Side-chain replacements in a minibinder for a universal stress protein

The target is a universal stress protein from Methanosarcinales.

Target sequence: MTAKDYKKILIATDGSENADTAILSGIDIAKKLGAKVYAICVVPTHPSSSMPIGSRMMQWEVPFQVMMDEAEKAVQQVADACSSCEVEVEKLVLEGHPAEEIIKFAEENEIDLIVMGSLGKTGLTRLLLGSVAEEVVRHSKVDVMISR

Starting minibinder: SNERELYLVLPIEIDGKDYRLLFLINSDAEILEVELVEAGGPVRDAERIPHESVDPEAYAQAQKRASLVFKNQ

Here is the predicted structure of the unmutated complex.
Amino acid sequence: MTAKDYKKILIATDGSENADTAILSGIDIAKKLGAKVYAICVVPTHPSSSMPIGSRMMQWEVPFQVMMDEAEKAVQQVADACSSCEVEVEKLVLEGHPAEEIIKFAEENEIDLIVMGSLGKTGLTRLLLGSVAEEVVRHSKVDVMISR
Amino acid sequence: SNERELYLVLPIEIDGKDYRLLFLINSDAEILEVELVEAGGPVRDAERIPHESVDPEAYAQAQKRASLVFKNQ
């Protein structure tokens, strides 16, 4: 198999229904290739932690633990689907800027393919990406698959 | 018929500059469109390019991936 055959596949999920198609597509590829899946959700660093102390214009301050719990549920959903298909999976919850953490993880762990969901499409025109997926496409040095 | 579509994005280098090739692939594992955009540029700036202008190895990789997703082998 060449270096272009996918052996390590990152599936990025936020737990939304937009991720469901990406989960299915990534698992299908992983099963066919005998690849290991890395199910990743990134808990974003919220803006109030990065703003000057006098800038309390942030919206709500969601408790960090709630965001961590939701991220764990999201990666568990992927892991459960992988187990149902006998695909090896590792769950990961990361913290930081989502696209940057995904790209960093992919480079540091020799990920061959990043799989993400789209927001859908607008008519017969362009792919509609969320901000994380767009940033990953723009900056990733690893192949990216956007599932619809 | 199943109308599932996907985009496969391959990073490439042309004359020392980094680009992204975007392949739109349908449920018959056919490449419908190929787009090119400079790395770091907004995806909305991607331009359609002729299929025959694509690096043959990159095109073959996209076709192989399409077959893996949409066809049982």
């Amino acid at each position: 198999m060449t270096a272009k055959d996918y052996k390590k596949i990152l599936i990025a999920t936020d737990g939304s229904e937009n991720a469901d198609t990406a989960i299915l597509s990534g698992i299908d590829i992983a099963k066919k290739l005998g690849a290991k899946v890395y199910a990743i959700c990134v808990v974003p660093t919220h803006p109030s932690s990065s703003m000057p102390i006098g800038s309390r214009m942030m919206q709500w301050e969601v408790p960090f633990q709630v965001m961590m719990d939701e991220a764990e549920k999201a990666v568990q959903q992927v892991a459960d689907a992988c187990s149902s298909c006998e695909v090896e999976v590792e769950k990961l919850v990361l913290e930081g800027h989502p696209a940057e953490e995904i790209i960093k993880f992919a480079e540091e762990n020799e990920i061959d393919l990043i799989v993400m969901g789209s927001l859908g499409k607008t008519g017969l025109t362009r792919l509609l990406l969320g901000s994380v997926a767009e940033e990953v496409v723009r900056h990733s040095k690893v192949d990216v698959m956007i599932s619809r | 018929s199943n109308e599932r579509e996907l985009y496969l994005v391959l990073p490439i280098e042309i004359d020392g500059k980094d680009y992204r090739l975007l392949f739109l692939i349908n449920s018959d594992a056919e490449i419908l469109e190929v787009e090119l955009v400079e790395a770091g540029g907004p995806v909305r700036d991607a331009e359609r390019i002729p299929h025959e202008s694509v690096d043959p190895e990159a095109y073959a990789q996209a076709q192989k991936r399409a077959s893996l997703v949409f066809k049982n082998q």

All structures and effects on binding described here are computed predictions, not measurements.

Does replacing the binder's Lys64 with Ile make a weaker or stronger partner for the target? This helix lysine forms a salt bridge with target Asp5. Apparently neither, by prediction, so the starting design remains the running best. Ile64 rests against target Ala3, which may offset losing both the bridge and the hydrogen bond from binder Gln61 to target Asp143.

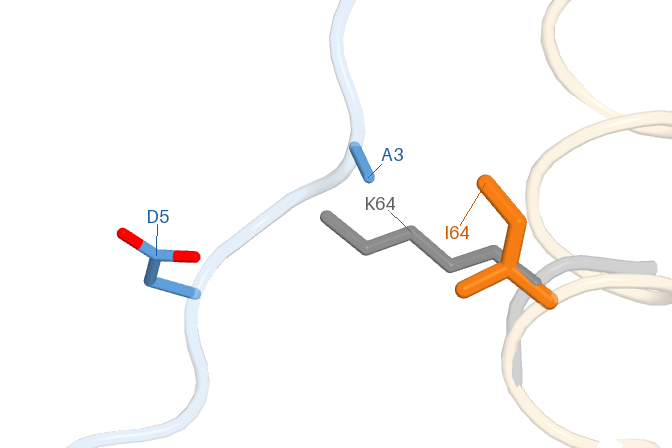
Lys64 to Ile, with the old side chain gray, the new one orange, and target Ala3 and Asp5 blue. Here and below, any dashes link polar atoms that lie close in one sampled model; the text goes by what most predictions agree on, which may be fewer bonds.

Would Val9 to Leu with Leu24 to Thr mature affinity? Val9, in the binder's first strand, touches target Val137 and Val144 and pairs with the latter's backbone, while Leu24 has no steady target contact. No, predicted affinity erodes sharply. Leu9 keeps only target Val137, and binder Leu10 and Pro11 lose contacts too. Leucine may fit poorly here, though Thr24 could also unsettle the binder's fold.

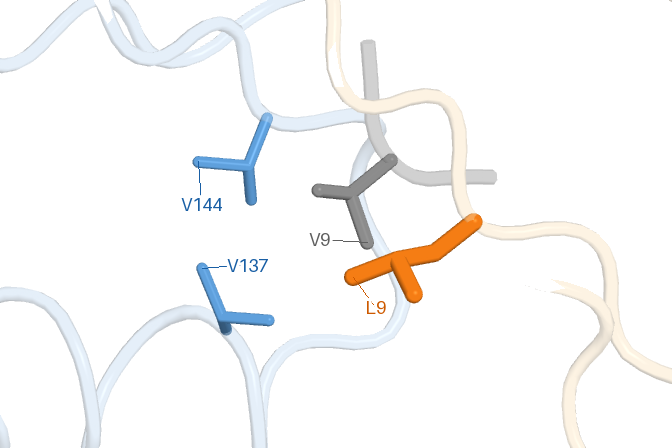
Val9 to Leu, beside target Val137 and Val144.

Does Gly40 to Asp improve binding? This loop glycine hydrogen-bonds through its backbone to target Arg138. No, the prediction is a regression. Asp40 still bonds to that arginine, but the backbone-to-backbone link is gone. Glycine can adopt backbone angles that other residues find costly, and the loop may depend on that freedom.

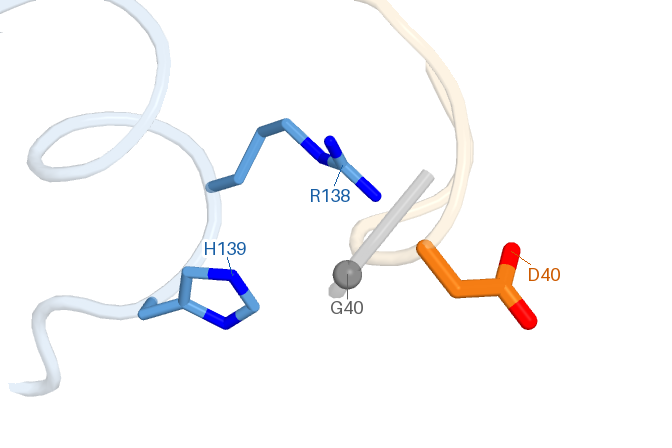
Gly40 to Asp, beside target Arg138 and His139.

If only mutants that improve binding are worth making, does Val9 to Lys qualify? It puts a charge where valine meets target Val137 and Val144. It doesn't; predicted binding is flat. The binder shifts, and Lys9 bonds to the backbone of target Val137, Ser140 and Val142. These bonds may compensate for lost strand pairing with target Val144 and Ile146.

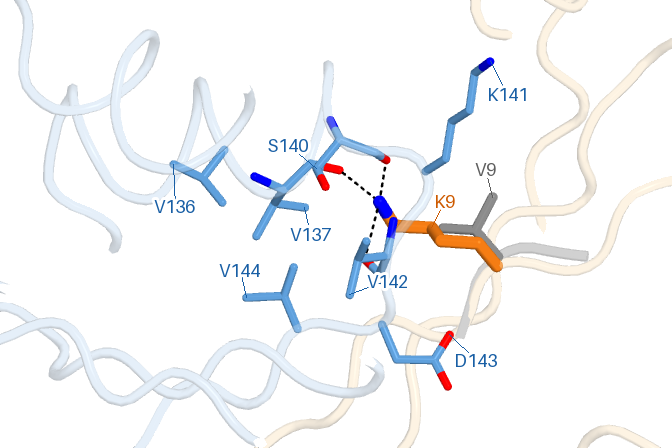
Val9 to Lys, with the old binder overlaid on the new pose, near target Val137, Ser140, Val142 and Val144.

Is Leu68 to Asn harmful or helpful to the complex? This helix leucine lies against target Leu33, and its backbone bonds to target Lys32. Helpful, the prediction says, and this mutant becomes the running best. Asn68 keeps the bond and leans on target Ile29, while binder Glu5 gains packing against target Arg148. A polar residue may suit this spot, but the contacts offer no clear explanation.

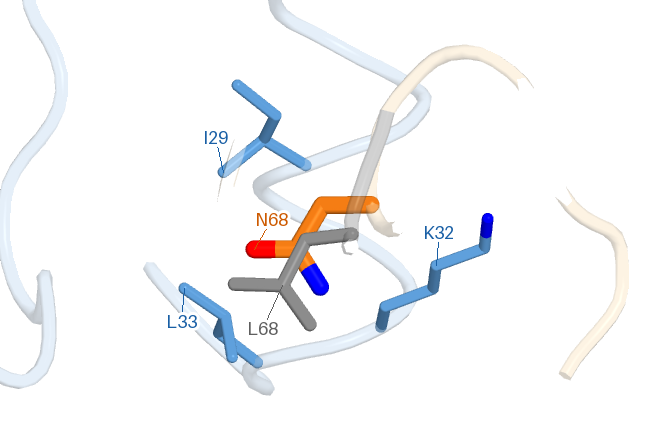
Leu68 to Asn, beside target Ile29, Lys32 and Leu33.

What is the predicted effect of Tyr7 to Leu with Asn68 back to Leu? Tyr7 touches target Leu127 and pairs with the backbone of target Ile146; Asn68 meets target Ile29 and Lys32. None. Leu7 keeps the pairing and adds packing on that isoleucine, while Leu68 returns to target Leu33. Since undoing Asn68 should cost something, Leu7 may be making up the difference.

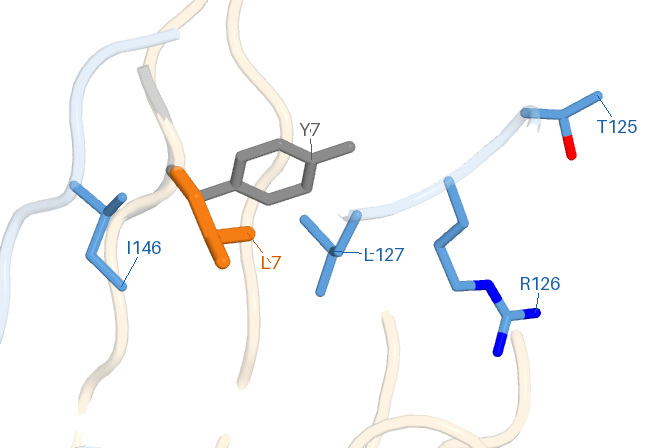
Tyr7 to Leu, beside target Leu127 and Ile146.

Does Glu5 to Asp with Arg65 to Leu give a weaker or stronger partner? Glu5 holds target Arg148 by backbone pairing, packing and a salt bridge; Arg65 bonds to the backbone of target Lys4 and rests on target Tyr6. Apparently neither, as modelled. Asp5 retains just the pairing and Leu65 just the tyrosine contact, suggesting that the lost polar interactions matter little.

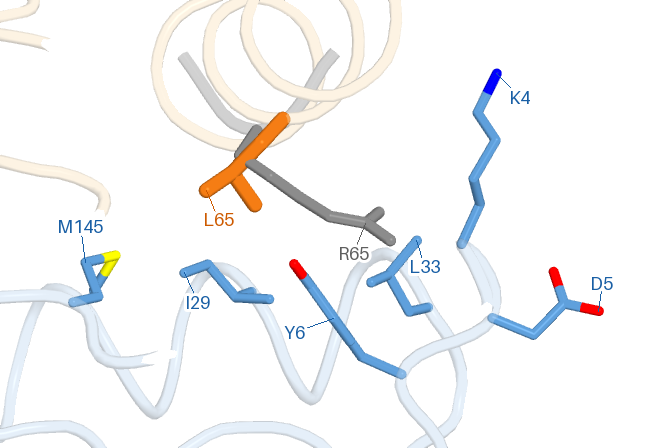
Arg65 to Leu, near target Lys4, Tyr6 and Met145.

Would Leu8 to Ile with Pro11 to Phe count as affinity maturation? In the first strand, Leu8 only grazes the target, whereas Pro11 nestles against target Lys141, Val142 and Asp143. No, computed affinity falls steeply. Ile8 picks up target Met145, but Phe11 holds only the lysine. The large ring probably cannot copy proline's close fit, although either replacement could contribute.

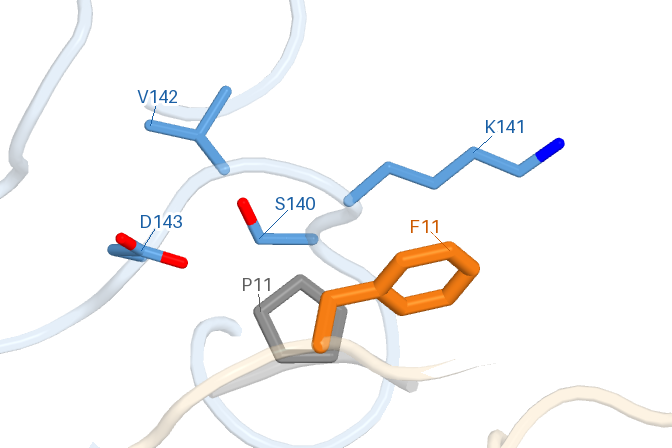
Pro11 to Phe, beside target Lys141, Val142 and Asp143.

Is Glu5 to Gln an improvement? It removes the charge behind the salt bridge to target Arg148. No, predicted binding is neither better nor worse. Gln5 keeps the backbone pairing and offers the arginine a neutral hydrogen bond, so a negative charge seems dispensable at this end of the strand.

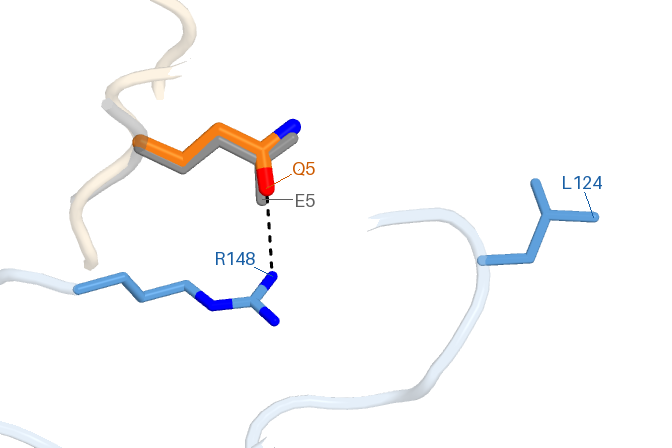
Glu5 to Gln, near target Leu124 and Arg148.

On a budget reserved for better binders, does Leu6 to Phe qualify? The leucine sits in the first strand, against target Met145. It doesn't; modelled binding is flat. Phe6 rests on the same methionine and finds no new partner, so there appears to be room for a ring but no reward for it.

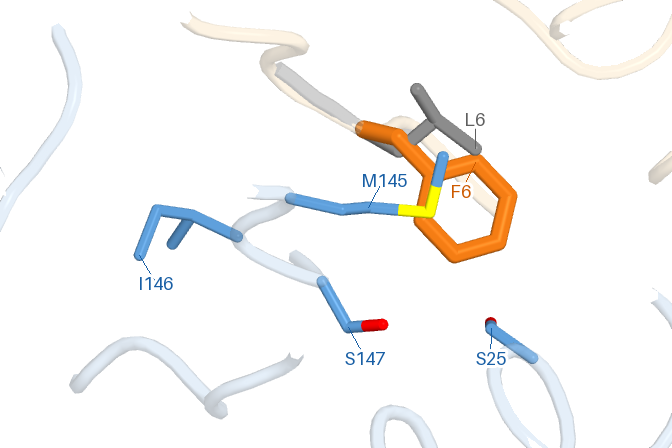
Leu6 to Phe, near target Ser25, Met145 and Ser147.

Does Arg20 to Met help or harm the complex? From the binder's second strand, the arginine hydrogen-bonds to the backbone of target Val137, Arg138 and Ser140. It is predicted to do great harm. Met20 merely touches target Val137, the binder shifts, and its Glu5 lets go of target Arg148. Methionine is long but cannot donate hydrogen bonds, which the carbonyls at the end of this target helix likely need.

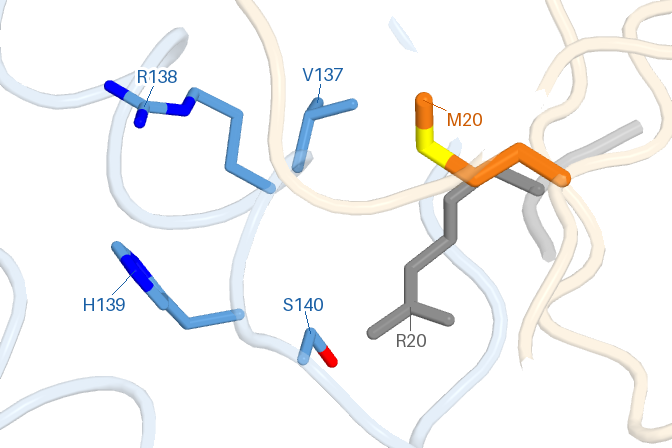
Arg20 to Met, beside target Val137, Arg138, His139 and Ser140.

What verdict describes the predicted result of Arg20 to Val, which swaps the same backbone-binding arginine for a short, strand-friendly residue? Decline. Val20 makes no lasting contact with the target, and the binder docks differently. Suiting the strand apparently does not make up for losing arginine's reach and hydrogen bonds.

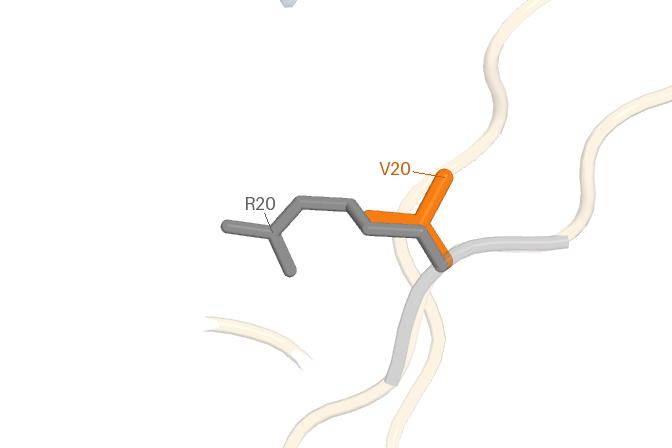
Arg20 to Val, with the old binder overlaid on the new pose and no target residue close enough to draw.

Is a mutant with Leu10 to Tyr and Glu57 to Phe a weaker or stronger partner? Leu10 lies against target Asp143, and Glu57, in the helix, just brushes target Met1 and Thr2. Much weaker, by prediction. Neither ring finds a steady contact, and the binder slides so that its Glu3 replaces Glu5 in pairing with target Arg148. Added bulk may displace the strand, but neither replacement can be singled out.

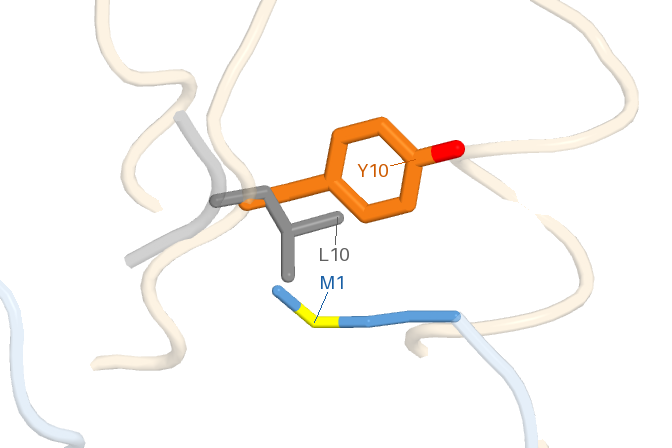
Leu10 to Tyr, with the old binder overlaid on the new pose, near target Met1.

Would Arg4 to Leu with Arg65 to Trp mature affinity? Arg4, just before the first strand, forms a salt bridge with target Asp28, and Arg65 meets target Lys4 and Tyr6. No, expected affinity erodes badly. Trp65 spreads over target Tyr6, Ile29 and Met145, but binder Val69 loses that methionine, and Leu4 hardly reaches the target. Crowding by tryptophan, the loss of positive charge, or both may be responsible.

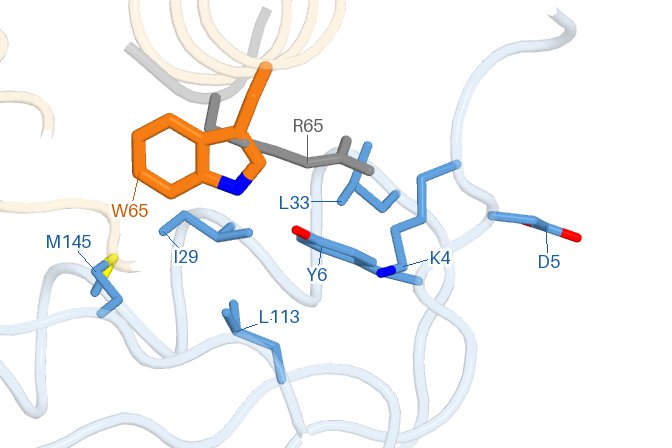
Arg65 to Trp, near target Tyr6, Ile29 and Met145.

Does Arg20 to Ala improve binding? It trims away the group that bonds to the backbone of target Val137, Arg138 and Ser140. No, modelled binding regresses. Ala20 has no steady target contact and the binder takes a different pose. With so small a residue, missing hydrogen bonds are a likelier cause than a clash.

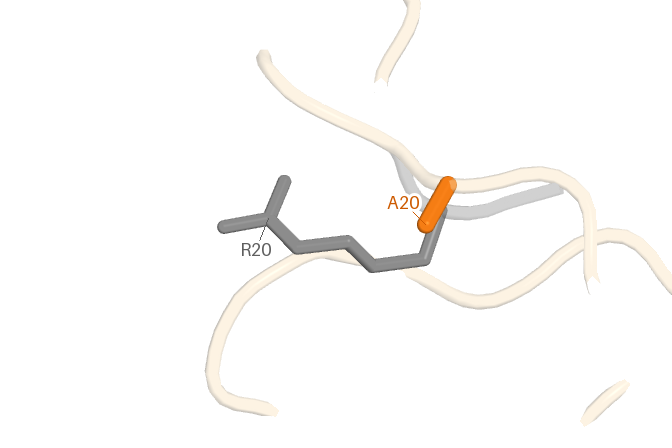
Arg20 to Ala, with the old binder overlaid on the new pose and no target residue within drawing range.

Does Val9 to Ile with Ser67 to Asp earn a place among mutants that raise binding? Val9 contacts target Val137 and Val144, while Ser67 skims target Lys32. It doesn't; predicted binding stays level. Ile9 preserves valine's packing and backbone pairing, and Asp67 still only skims the lysine. Isoleucine branches next to the backbone as valine does, which may be why it keeps the pairing.

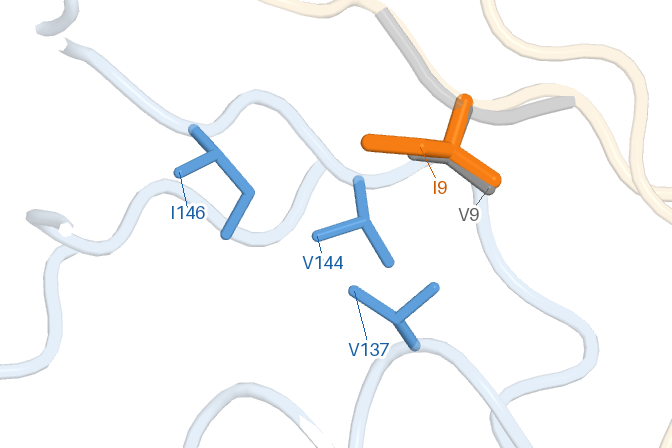
Val9 to Ile, near target Val137, Val144 and Ile146.

Is Arg20 to Lys harmful or helpful? Here the arginine that caps the target helix gives way to another long, positive side chain. Neither; the prediction is roughly neutral. Lys20 bonds to the backbone of target Val137 and Ser140, though not Arg138. Set beside methionine, valine and alanine, this suggests that a far-reaching, charged hydrogen-bond donor is what counts.

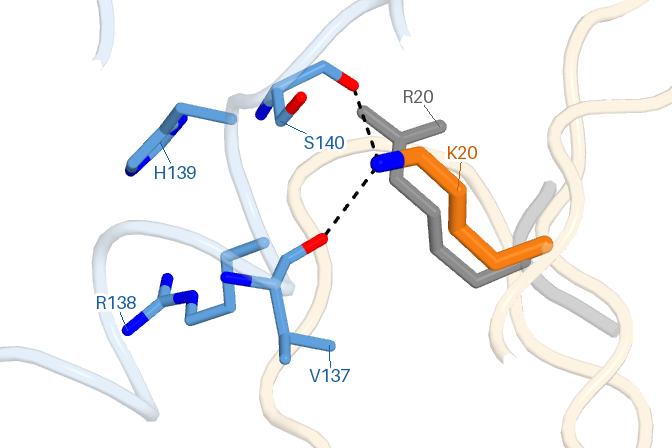
Arg20 to Lys, beside target Val137, Arg138 and Ser140.

What is the computed consequence of Leu6 to Ser with Asn72 to Trp? Leu6 rests on target Met145, and Asn72, in the binder's tail, grazes target Lys32. Decline. Ser6 still touches the methionine and bonds to target Ser147, but Trp72 finds no steady partner, the pose shifts, and binder Val9 loses target Val137. A smaller hydrophobic surface at position 6 may be the cause, though the tryptophan cannot be excluded.

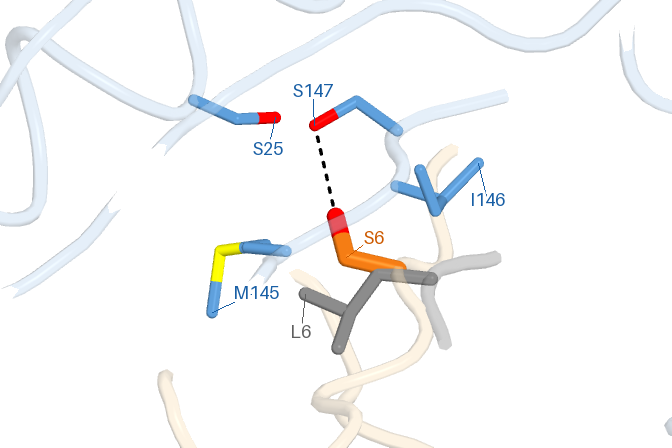
Leu6 to Ser, near target Met145 and Ser147.

Does Tyr7 to Ile with Glu35 to Arg make a weaker or stronger partner? Tyr7 touches target Leu127 and pairs with target Ile146; Glu35, in the third strand, has no steady target contact in the running best. Stronger, by prediction, and this mutant becomes the running best. Ile7 keeps the pairing and adds packing against target Ile146, while binder Val43 takes over target Leu127. Arg35 finds no steady partner, so the contacts point toward Ile7, but neither replacement is tested alone.

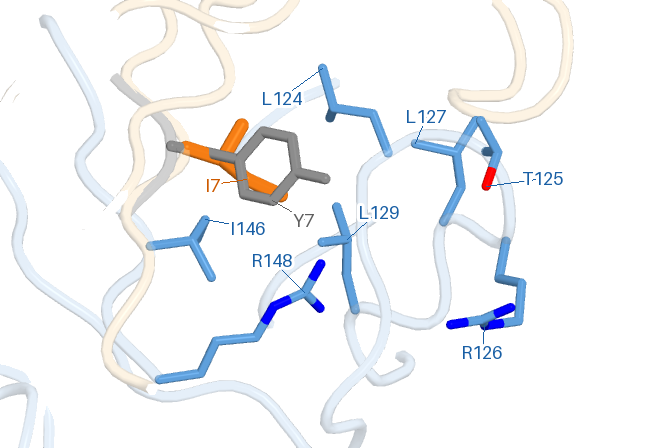
Tyr7 to Ile, near target Leu127, Leu129 and Ile146.

That mutant is the best overall. It carries Tyr7 to Ile, Glu35 to Arg and Leu68 to Asn, has a confidently modelled interface, and is predicted to bind far better than the start.

Final minibinder: SNERELILVLPIEIDGKDYRLLFLINSDAEILEVRLVEAGGPVRDAERIPHESVDPEAYAQAQKRASNVFKNQ

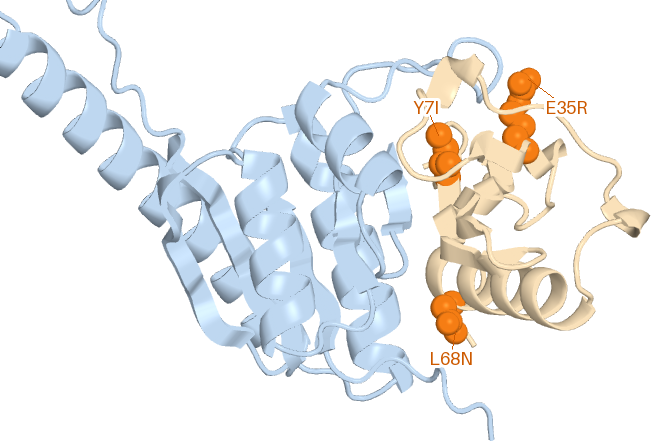
The final complex, with the target pale blue, the binder pale orange, and side chains that differ from the start as orange spheres.

The predictions favor a binder whose first strand pairs, through positions 5, 7 and 9, with the backbone of target Arg148, Ile146 and Val144. On the binder, position 5 needs no charge, position 6 accepts Leu or Phe, and position 7 seems to suit an aliphatic side chain. Val or Ile at 9 preserves the pairing, whereas Lys is tolerated with a shifted pose. Position 20 calls for Arg or Lys to reach the target backbone around Val137 and Ser140. Gly is preferred to Asp at binder position 40 and Asn to Leu at 68, while the salt bridge from 64 appears optional.

The clearest thing to avoid is a nonpolar residue at binder position 20. Mutants with large rings at 10, 11 or 65, Leu at 9 or Ser at 6 also fare poorly in the predictions, though each carries a second replacement that may share the blame.